User: The target is an anti-sigma factor antagonist, or possibly one domain of it.

Its sequence: MSFVQNPLSVEVTLPREDTALVTVGGYLDIDTATEFQHHLANQLHHGRRHFLLDLSAVPFMDSSGMNIVLRVYQETRELSGSVHVIAPTPAVRRVLDLTGVSLTVPVWADAEQALAQLDGRREPQVPAARQEPGARQEPEAGPGAEPGTGADD

The starting minibinder, 88 residues long: PSKKERRETMRLIYEIFKDFVTEEALEKGIFYLTAEELQNALRKYLPSPGELVDGNLPMAPFIVIGIDPEDEPYVRMNPELVEFMRQQ

Computed backbone of the complex, before any changes:
Amino acid sequence: MSFVQNPLSVEVTLPREDTALVTVGGYLDIDTATEFQHHLANQLHHGRRHFLLDLSAVPFMDSSGMNIVLRVYQETRELSGSVHVIAPTPAVRRVLDLTGVSLTVPVWADAEQALAQLDGRREPQVPAARQEPGARQEPEAGPGAEPGTGADD
Amino acid sequence: PSKKERRETMRLIYEIFKDFVTEEALEKGIFYLTAEELQNALRKYLPSPGELVDGNLPMAPFIVIGIDPEDEPYVRMNPELVEFMRQQ
């Protein structure tokens, strides 16, 4: 049996008690999706409810990897948590845009901006009786999550 | 998901993609399309962000969507879906 390297790397830090910053490297595809899911499920089991998925070192993702992100997105919403994608590479961003997932899962240029939203300094736009004034940064839930200037995605 | 739910999902995938599924695609289990074609096909049946998320998860056992190294989007179908499509 040949020595098969499937170079998924996952490192987790906890910037908040209930928040995992998950730094991912390697491919997110059918060969790595189960391992990726196990890492995220472990964090859910240990009480994390907010996930910052740093994909800056992920050169490739197909819908197999994307579906793990969507599954965790669904599970966290049932627990009043959240999922945020951080710094996707251009290739990964194209898949998120192609499938429309970036309209649903917020995308940020860095983890600090996502953490600021979790700290309540920036409310997501939620259709409810309360309408917040336009945010100073442009990360609406979904597309155009480029913080600060509100320039393009 | 039940057997009935799987068949309903495969019917949805058929309705989304039937105009792209040639005999060659069924033989090879894969077809290519432009990004615009893919987005339009998905949007026809999944018009909202919430429905888009739910729709993608049920389809996960049956298709893989990706972009090849030459920047061409593709849809790969599993064998169960291919057989279902041949019967439609």

Where is the site?

Expert: It spans the target's helical surface from Ser63 to Gln74 and from Arg94 to Thr104, with nearby loop residues such as Asp62. Every structure and outcome here is computed and would need checking by experiment.

User: Each round changes the best binder so far, the parent sequence. How should L57I rank against it?

Expert: Level, by prediction. Leu57, in binder helix 4, lies against the target's Asn67, Leu70 and Arg71, while isoleucine keeps only Leu70. Contacts from binder Gln39 and Leu52 also go, yet the losses carry no evident cost. The parent stays.

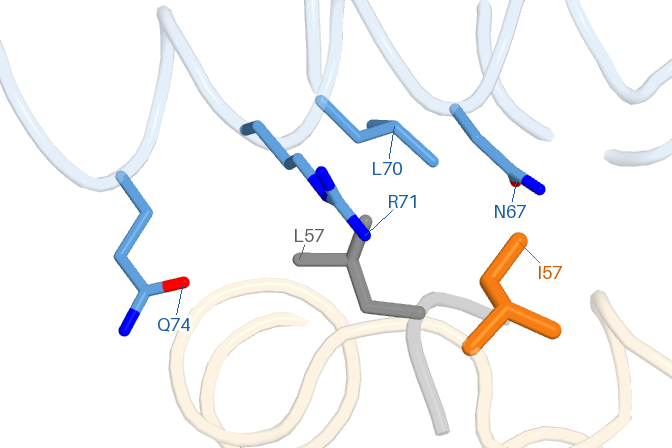
L57I near target Asn67, Leu70, Arg71 and Gln74, with the old side chain gray, the new one orange and target residues blue. Each close-up shows one of several predicted models, with close polar atoms joined by dashes; a bond that most other predictions lack is treated as absent in the text.

User: Would R76F make a stronger or a weaker candidate?

Expert: Much weaker, it seems, with no reliable pose predicted. Arg76, in binder strand 3, has no lasting hold on the target, so lost contacts don't explain this. Perhaps the binder's own fold suffers.

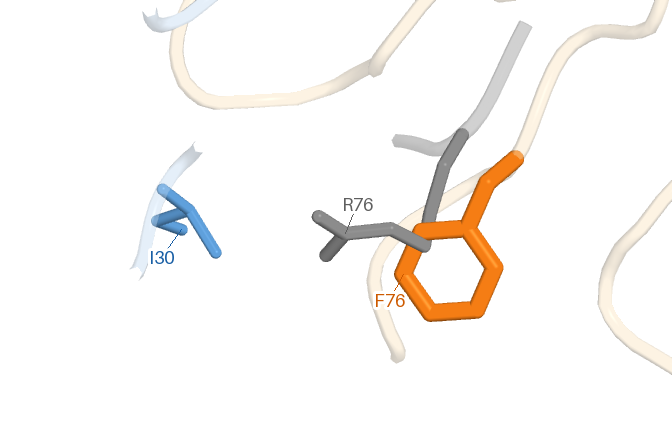
R76F with target Ile30.

User: Does Y74K retain, exceed or fall short of the parent's binding?

Expert: It is predicted to fall far short, again without a dependable pose. Tyr74, also in binder strand 3, only grazes the target's Phe60 and Asp62. Its ring may support the binder's structure in a way a flexible, charged lysine cannot.

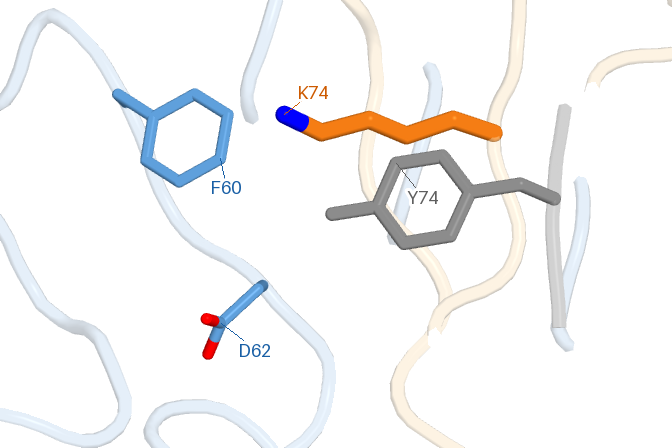
Y74K with target Phe60 and Asp62.

User: How is binding affected by V64M?

Expert: Very negatively, in the model. Val64, in binder strand 2, rests against target Asp62, whereas methionine just brushes Asp62, Ser63 and Ser64. The binder shifts, and its Val53 loses target Leu70 and Tyr73, despite new contacts elsewhere. A short, branched side chain probably suits this strand better.

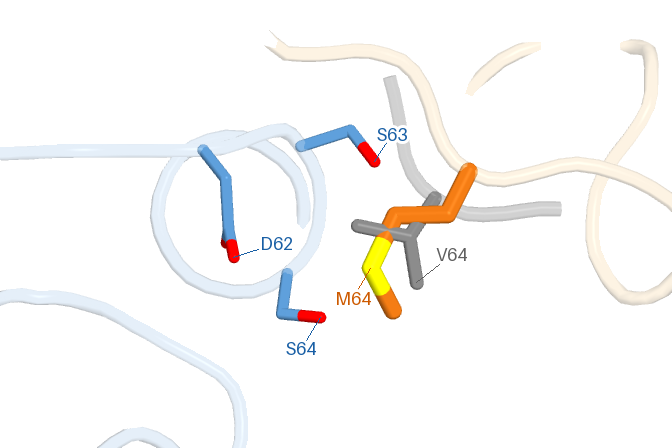
V64M with target Asp62, Ser63 and Ser64.

User: What do Q39L, L42V and L52Q together do to the strength of the complex?

Expert: They are predicted to weaken it greatly, leaving no trustworthy pose. In binder helix 3, Gln39 hydrogen-bonds to the backbone of target Asp97, which a leucine side chain cannot do, and touches Leu98; Leu42 has no steady contact. Leu52, in helix 4, covers target Gly100. The blame can't be divided.

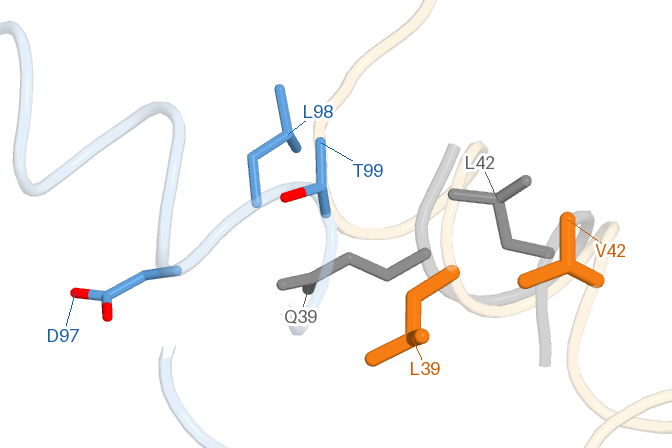
Q39L and L42V, laid onto the earlier pose, with target Asp97, Leu98 and Thr99.

User: Would A35M be a gain or a loss?

Expert: A large predicted loss. Ala35, in binder helix 3, hardly reaches target Leu98. Methionine does reach it, but the pose moves, forming some new contacts while breaking the Gln39 hydrogen bond and the Leu52 contact with target Gly100. The bulk probably pushes the binder out of place.

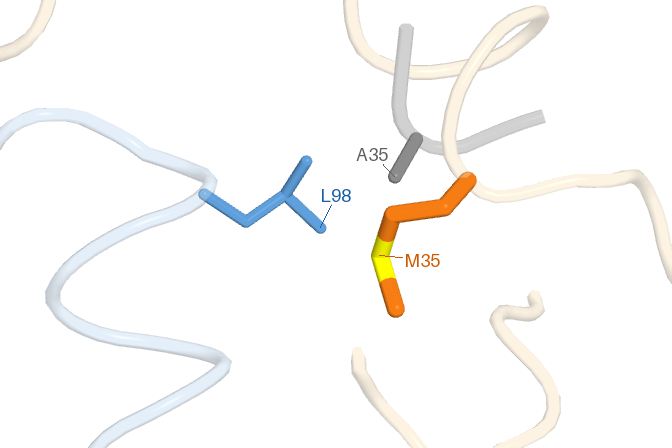
A35M with target Leu98.

User: Where does D71N rank against the parent sequence?

Expert: About level in the prediction, so it isn't kept. Asp71, in binder strand 3, forms a salt bridge with target Arg94. Asparagine hydrogen-bonds to that arginine and lies against it in a shifted pose, so the charge appears dispensable here.

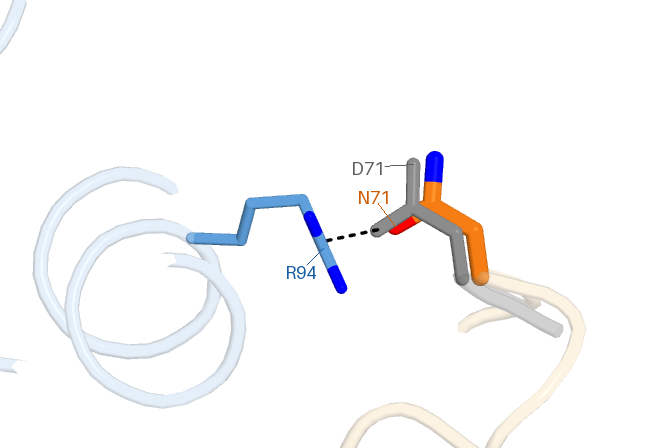
D71N with target Arg94, the old binder laid onto the new pose.

User: Is D54S a stronger or a weaker candidate?

Expert: Stronger, by prediction, and it becomes the parent sequence. Asp54, in binder helix 4, skims target Gln74, and serine makes no lasting contact. The contacts don't explain the gain.

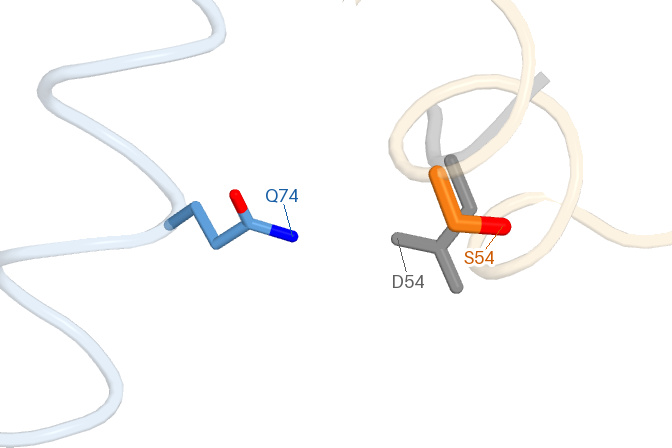
D54S with target Gln74.

User: Do L52M, I63K and I65V together retain, exceed or fall short of that binding?

Expert: They fall far short in the model, which finds no convincing pose. In the parent, Leu52 covers target Gly100. In binder strand 2, Ile63 grazes target Ser63, and Ile65 hydrogen-bonds to it through the backbone. Valine could make those bonds too, so disturbed packing or the new charge may be responsible, but no change is isolated.

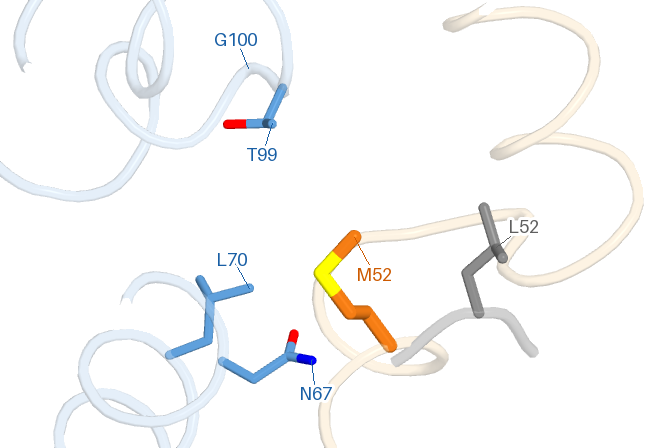
L52M with target Asn67, Leu70, Thr99 and Gly100.

User: How is binding affected by S54D, N56L and I67L together?

Expert: Positively, as predicted, and all three enter the parent sequence. In binder helix 4, the restored Asp54 now hydrogen-bonds to target Gln74, and Leu56 settles against Leu70, which asparagine only brushed. In strand 2, Leu67 keeps isoleucine's contacts with target Arg94, Val95 and Leu98. Binder Leu42, Pro49 and Leu52 also gain contacts, with Thr99, Thr104 and Val101 respectively. Better hydrophobic coverage is a plausible reason, though the credit belongs to the set.

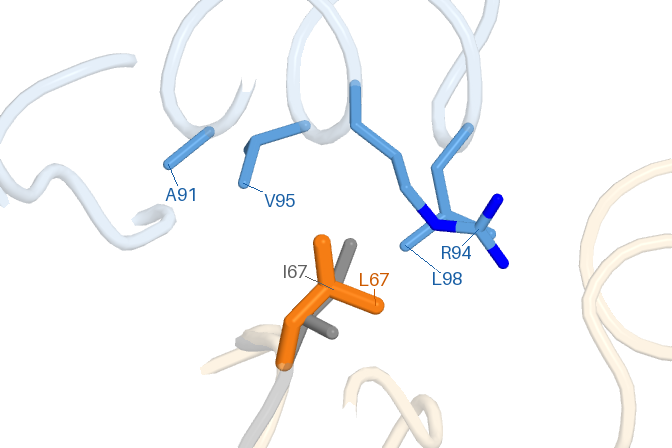
I67L with target Ala91, Arg94, Val95 and Leu98.

User: What does V64T do to the strength of the complex?

Expert: Nothing notable is predicted, and valine stays. Threonine rests against target Asp62 just as valine does. Both are small and branched, which suggests shape matters more than polarity at this strand position.

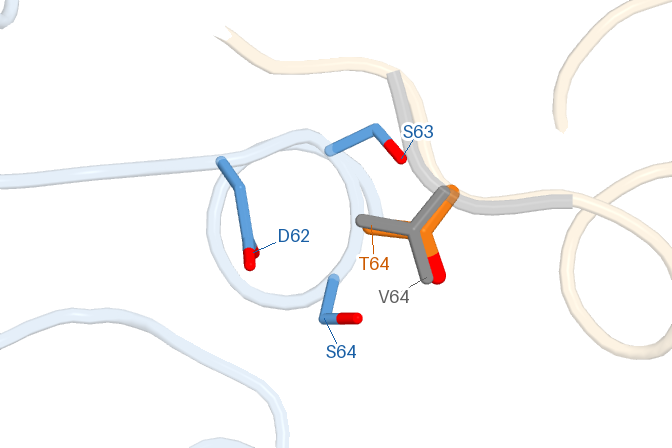
V64T with target Asp62, Ser63 and Ser64.

User: Would S48T be a gain or a loss?

Expert: Neither, by prediction. Neither serine nor threonine at this binder loop position makes steady contact with the target, and the parent stands.

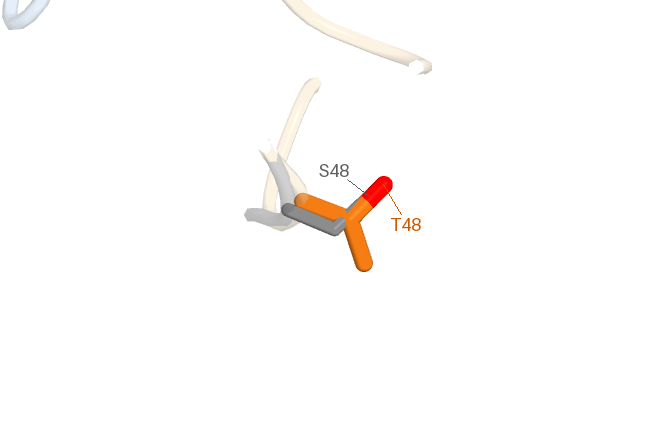
S48T, with no target residue close enough to draw.

User: How should D54N rank against the parent sequence?

Expert: Level, in the model. Asparagine preserves the hydrogen bond to target Gln74, which needs no charge. Asp54 stays.

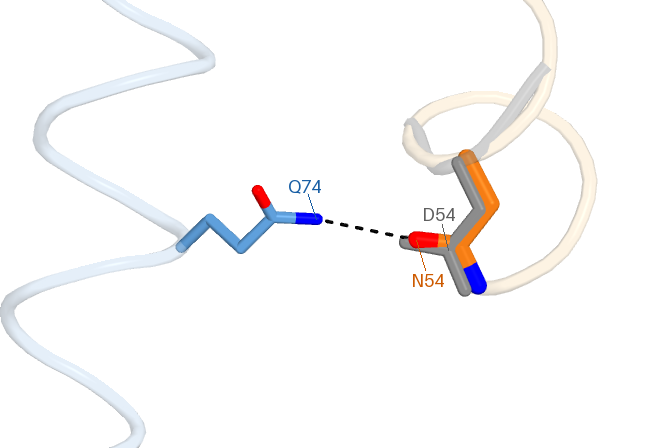
D54N with target Gln74.

User: Would L52F make a stronger or a weaker candidate?

Expert: Weaker, the prediction says. The ring adds target Thr99 to leucine's contacts with Gly100 and Val101, but binder Pro49 loses Thr104 and Val53 loses Leu70. The larger side chain may hold its helix 4 neighbors off the surface.

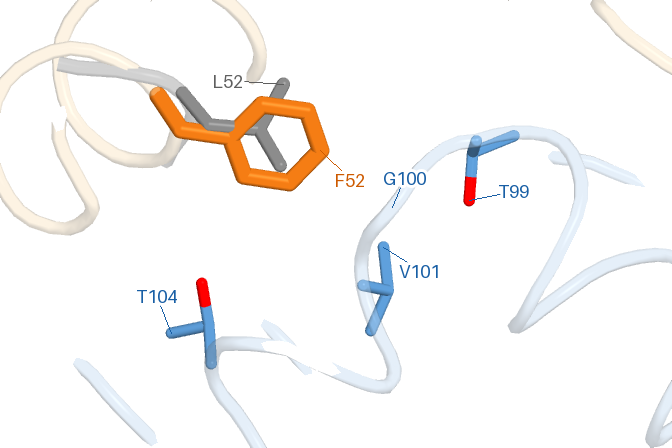
L52F with target Thr99, Gly100, Val101 and Thr104.

User: Does P58A retain, exceed or fall short of the parent's binding?

Expert: It is predicted to exceed it, giving a new parent sequence. Neither residue has a steady target contact, though binder Val53 gains Gln74 and Leu52 loses Val101. Proline lacks the backbone hydrogen that helices use for bonding, so alanine may let helix 4 form more regularly.

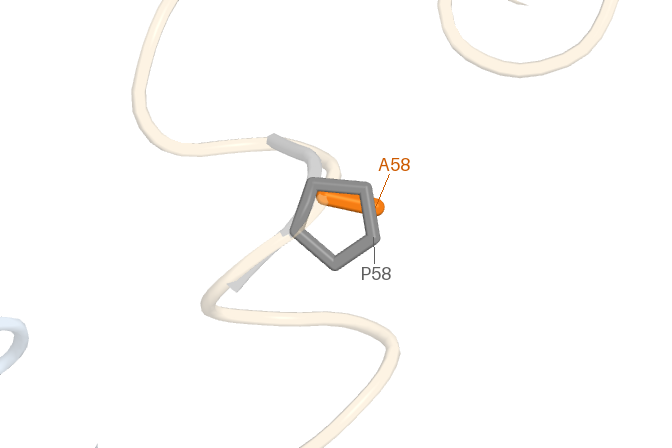
P58A, with no target residue close enough to draw.

User: How is binding affected by V53I?

Expert: It isn't really, according to the model. Isoleucine keeps valine's contacts from helix 4 to target Leu70, Tyr73 and Gln74 and adds Thr104. The extra carbon seems to fit without helping, so valine stays.

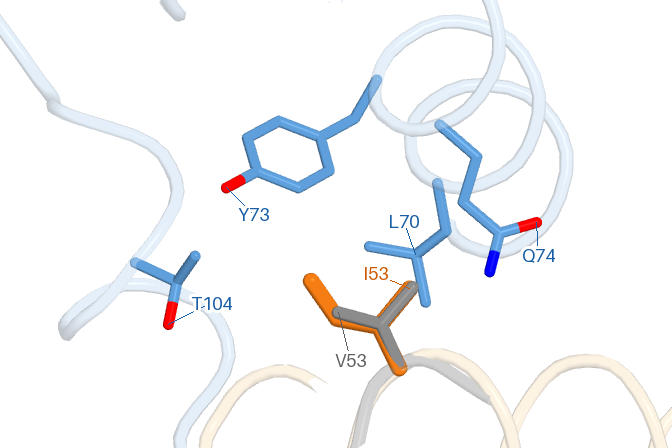
V53I with target Leu70, Tyr73, Gln74 and Thr104.

User: What do P49Y, L52Y and L57E do to the strength of the complex?

Expert: They weaken it sharply, by prediction. Along binder helix 4, Tyr49 adds target Tyr73 to proline's Thr104 contact, and Tyr52 swaps the Gly100 contact for a hydrogen bond to Thr99's backbone. Glu57 forms a salt bridge with Arg71 but gives up leucine's packing across Asn67, Leu70, Arg71 and Gln74. The new polar bonds probably can't repay the lost packing, though no single change can be blamed.

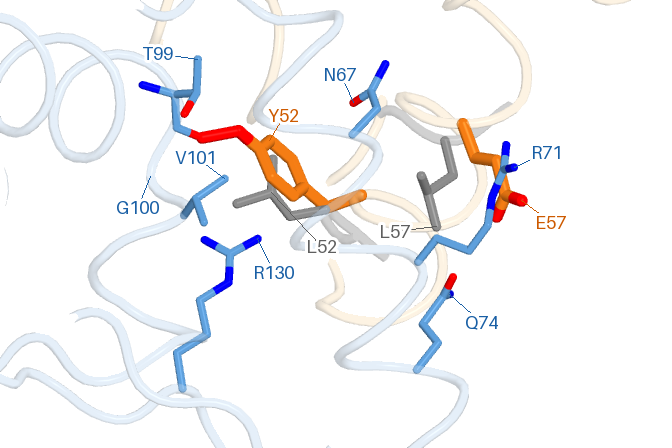
L57E and L52Y with target residues including Asn67, Arg71, Gln74, Thr99 and Gly100.

User: Would V64A, L67M and D71N together be a gain or a loss?

Expert: A large predicted loss. On the binder's strands, Ala64 lets go of target Asp62, Met67 keeps only Leu98, and Asn71 hardly reaches Arg94. D71N alone is neutral in an earlier parent, which hints at the other changes or the combination.

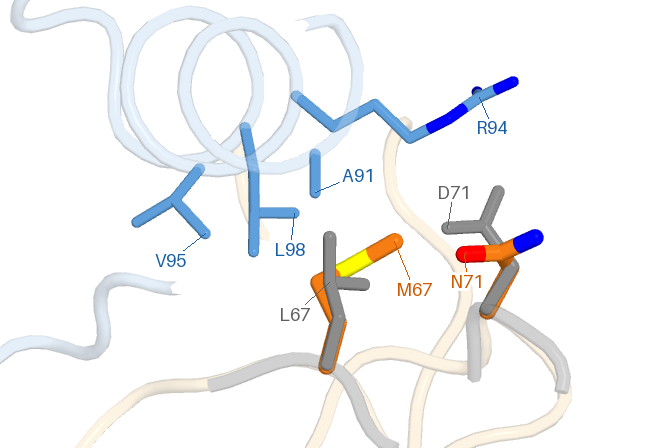
L67M and D71N with target Ala91, Arg94, Val95 and Leu98.

User: Which design is best overall?

Expert: The parent from the P58A round. It differs from the start by N56L, P58A and I67L, is predicted to bind far better, and has a confidently modelled interface.

Its sequence: PSKKERRETMRLIYEIFKDFVTEEALEKGIFYLTAEELQNALRKYLPSPGELVDGLLAMAPFIVIGLDPEDEPYVRMNPELVEFMRQQ

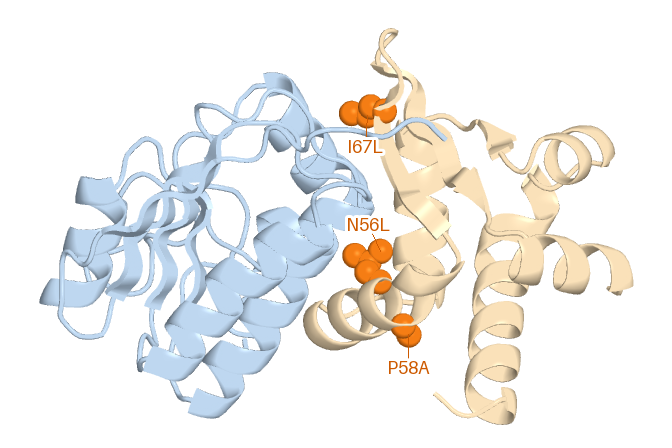
The final complex, with the target pale blue, the binder pale orange and side chains that differ from the start as orange spheres.

User: So what does this target want from a binder?

Expert: The predictions favor medium-sized hydrophobic side chains over two patches. Binder Val53, Leu56 and Leu57 cover the area around target Leu70, with isoleucine tolerated at 53 or 57. Binder Leu38, Leu67 and Pro73 gather around target Leu98, while Leu52 covers Gly100.

The favored design's polar links run from binder Gln39 to the backbone of target Asp97, from the Ile65 backbone to Ser63, from Asp71 to Arg94 and from Asp54 to Gln74. Those aspartates can each be neutral asparagine. Binder position 64 suits a small branched residue, and 58 prefers alanine to proline.

The predictions argue against methionine at binder positions 35 and 64, phenylalanine at 52, and the Y74K and R76F changes, even though those last positions make little or no contact with the target.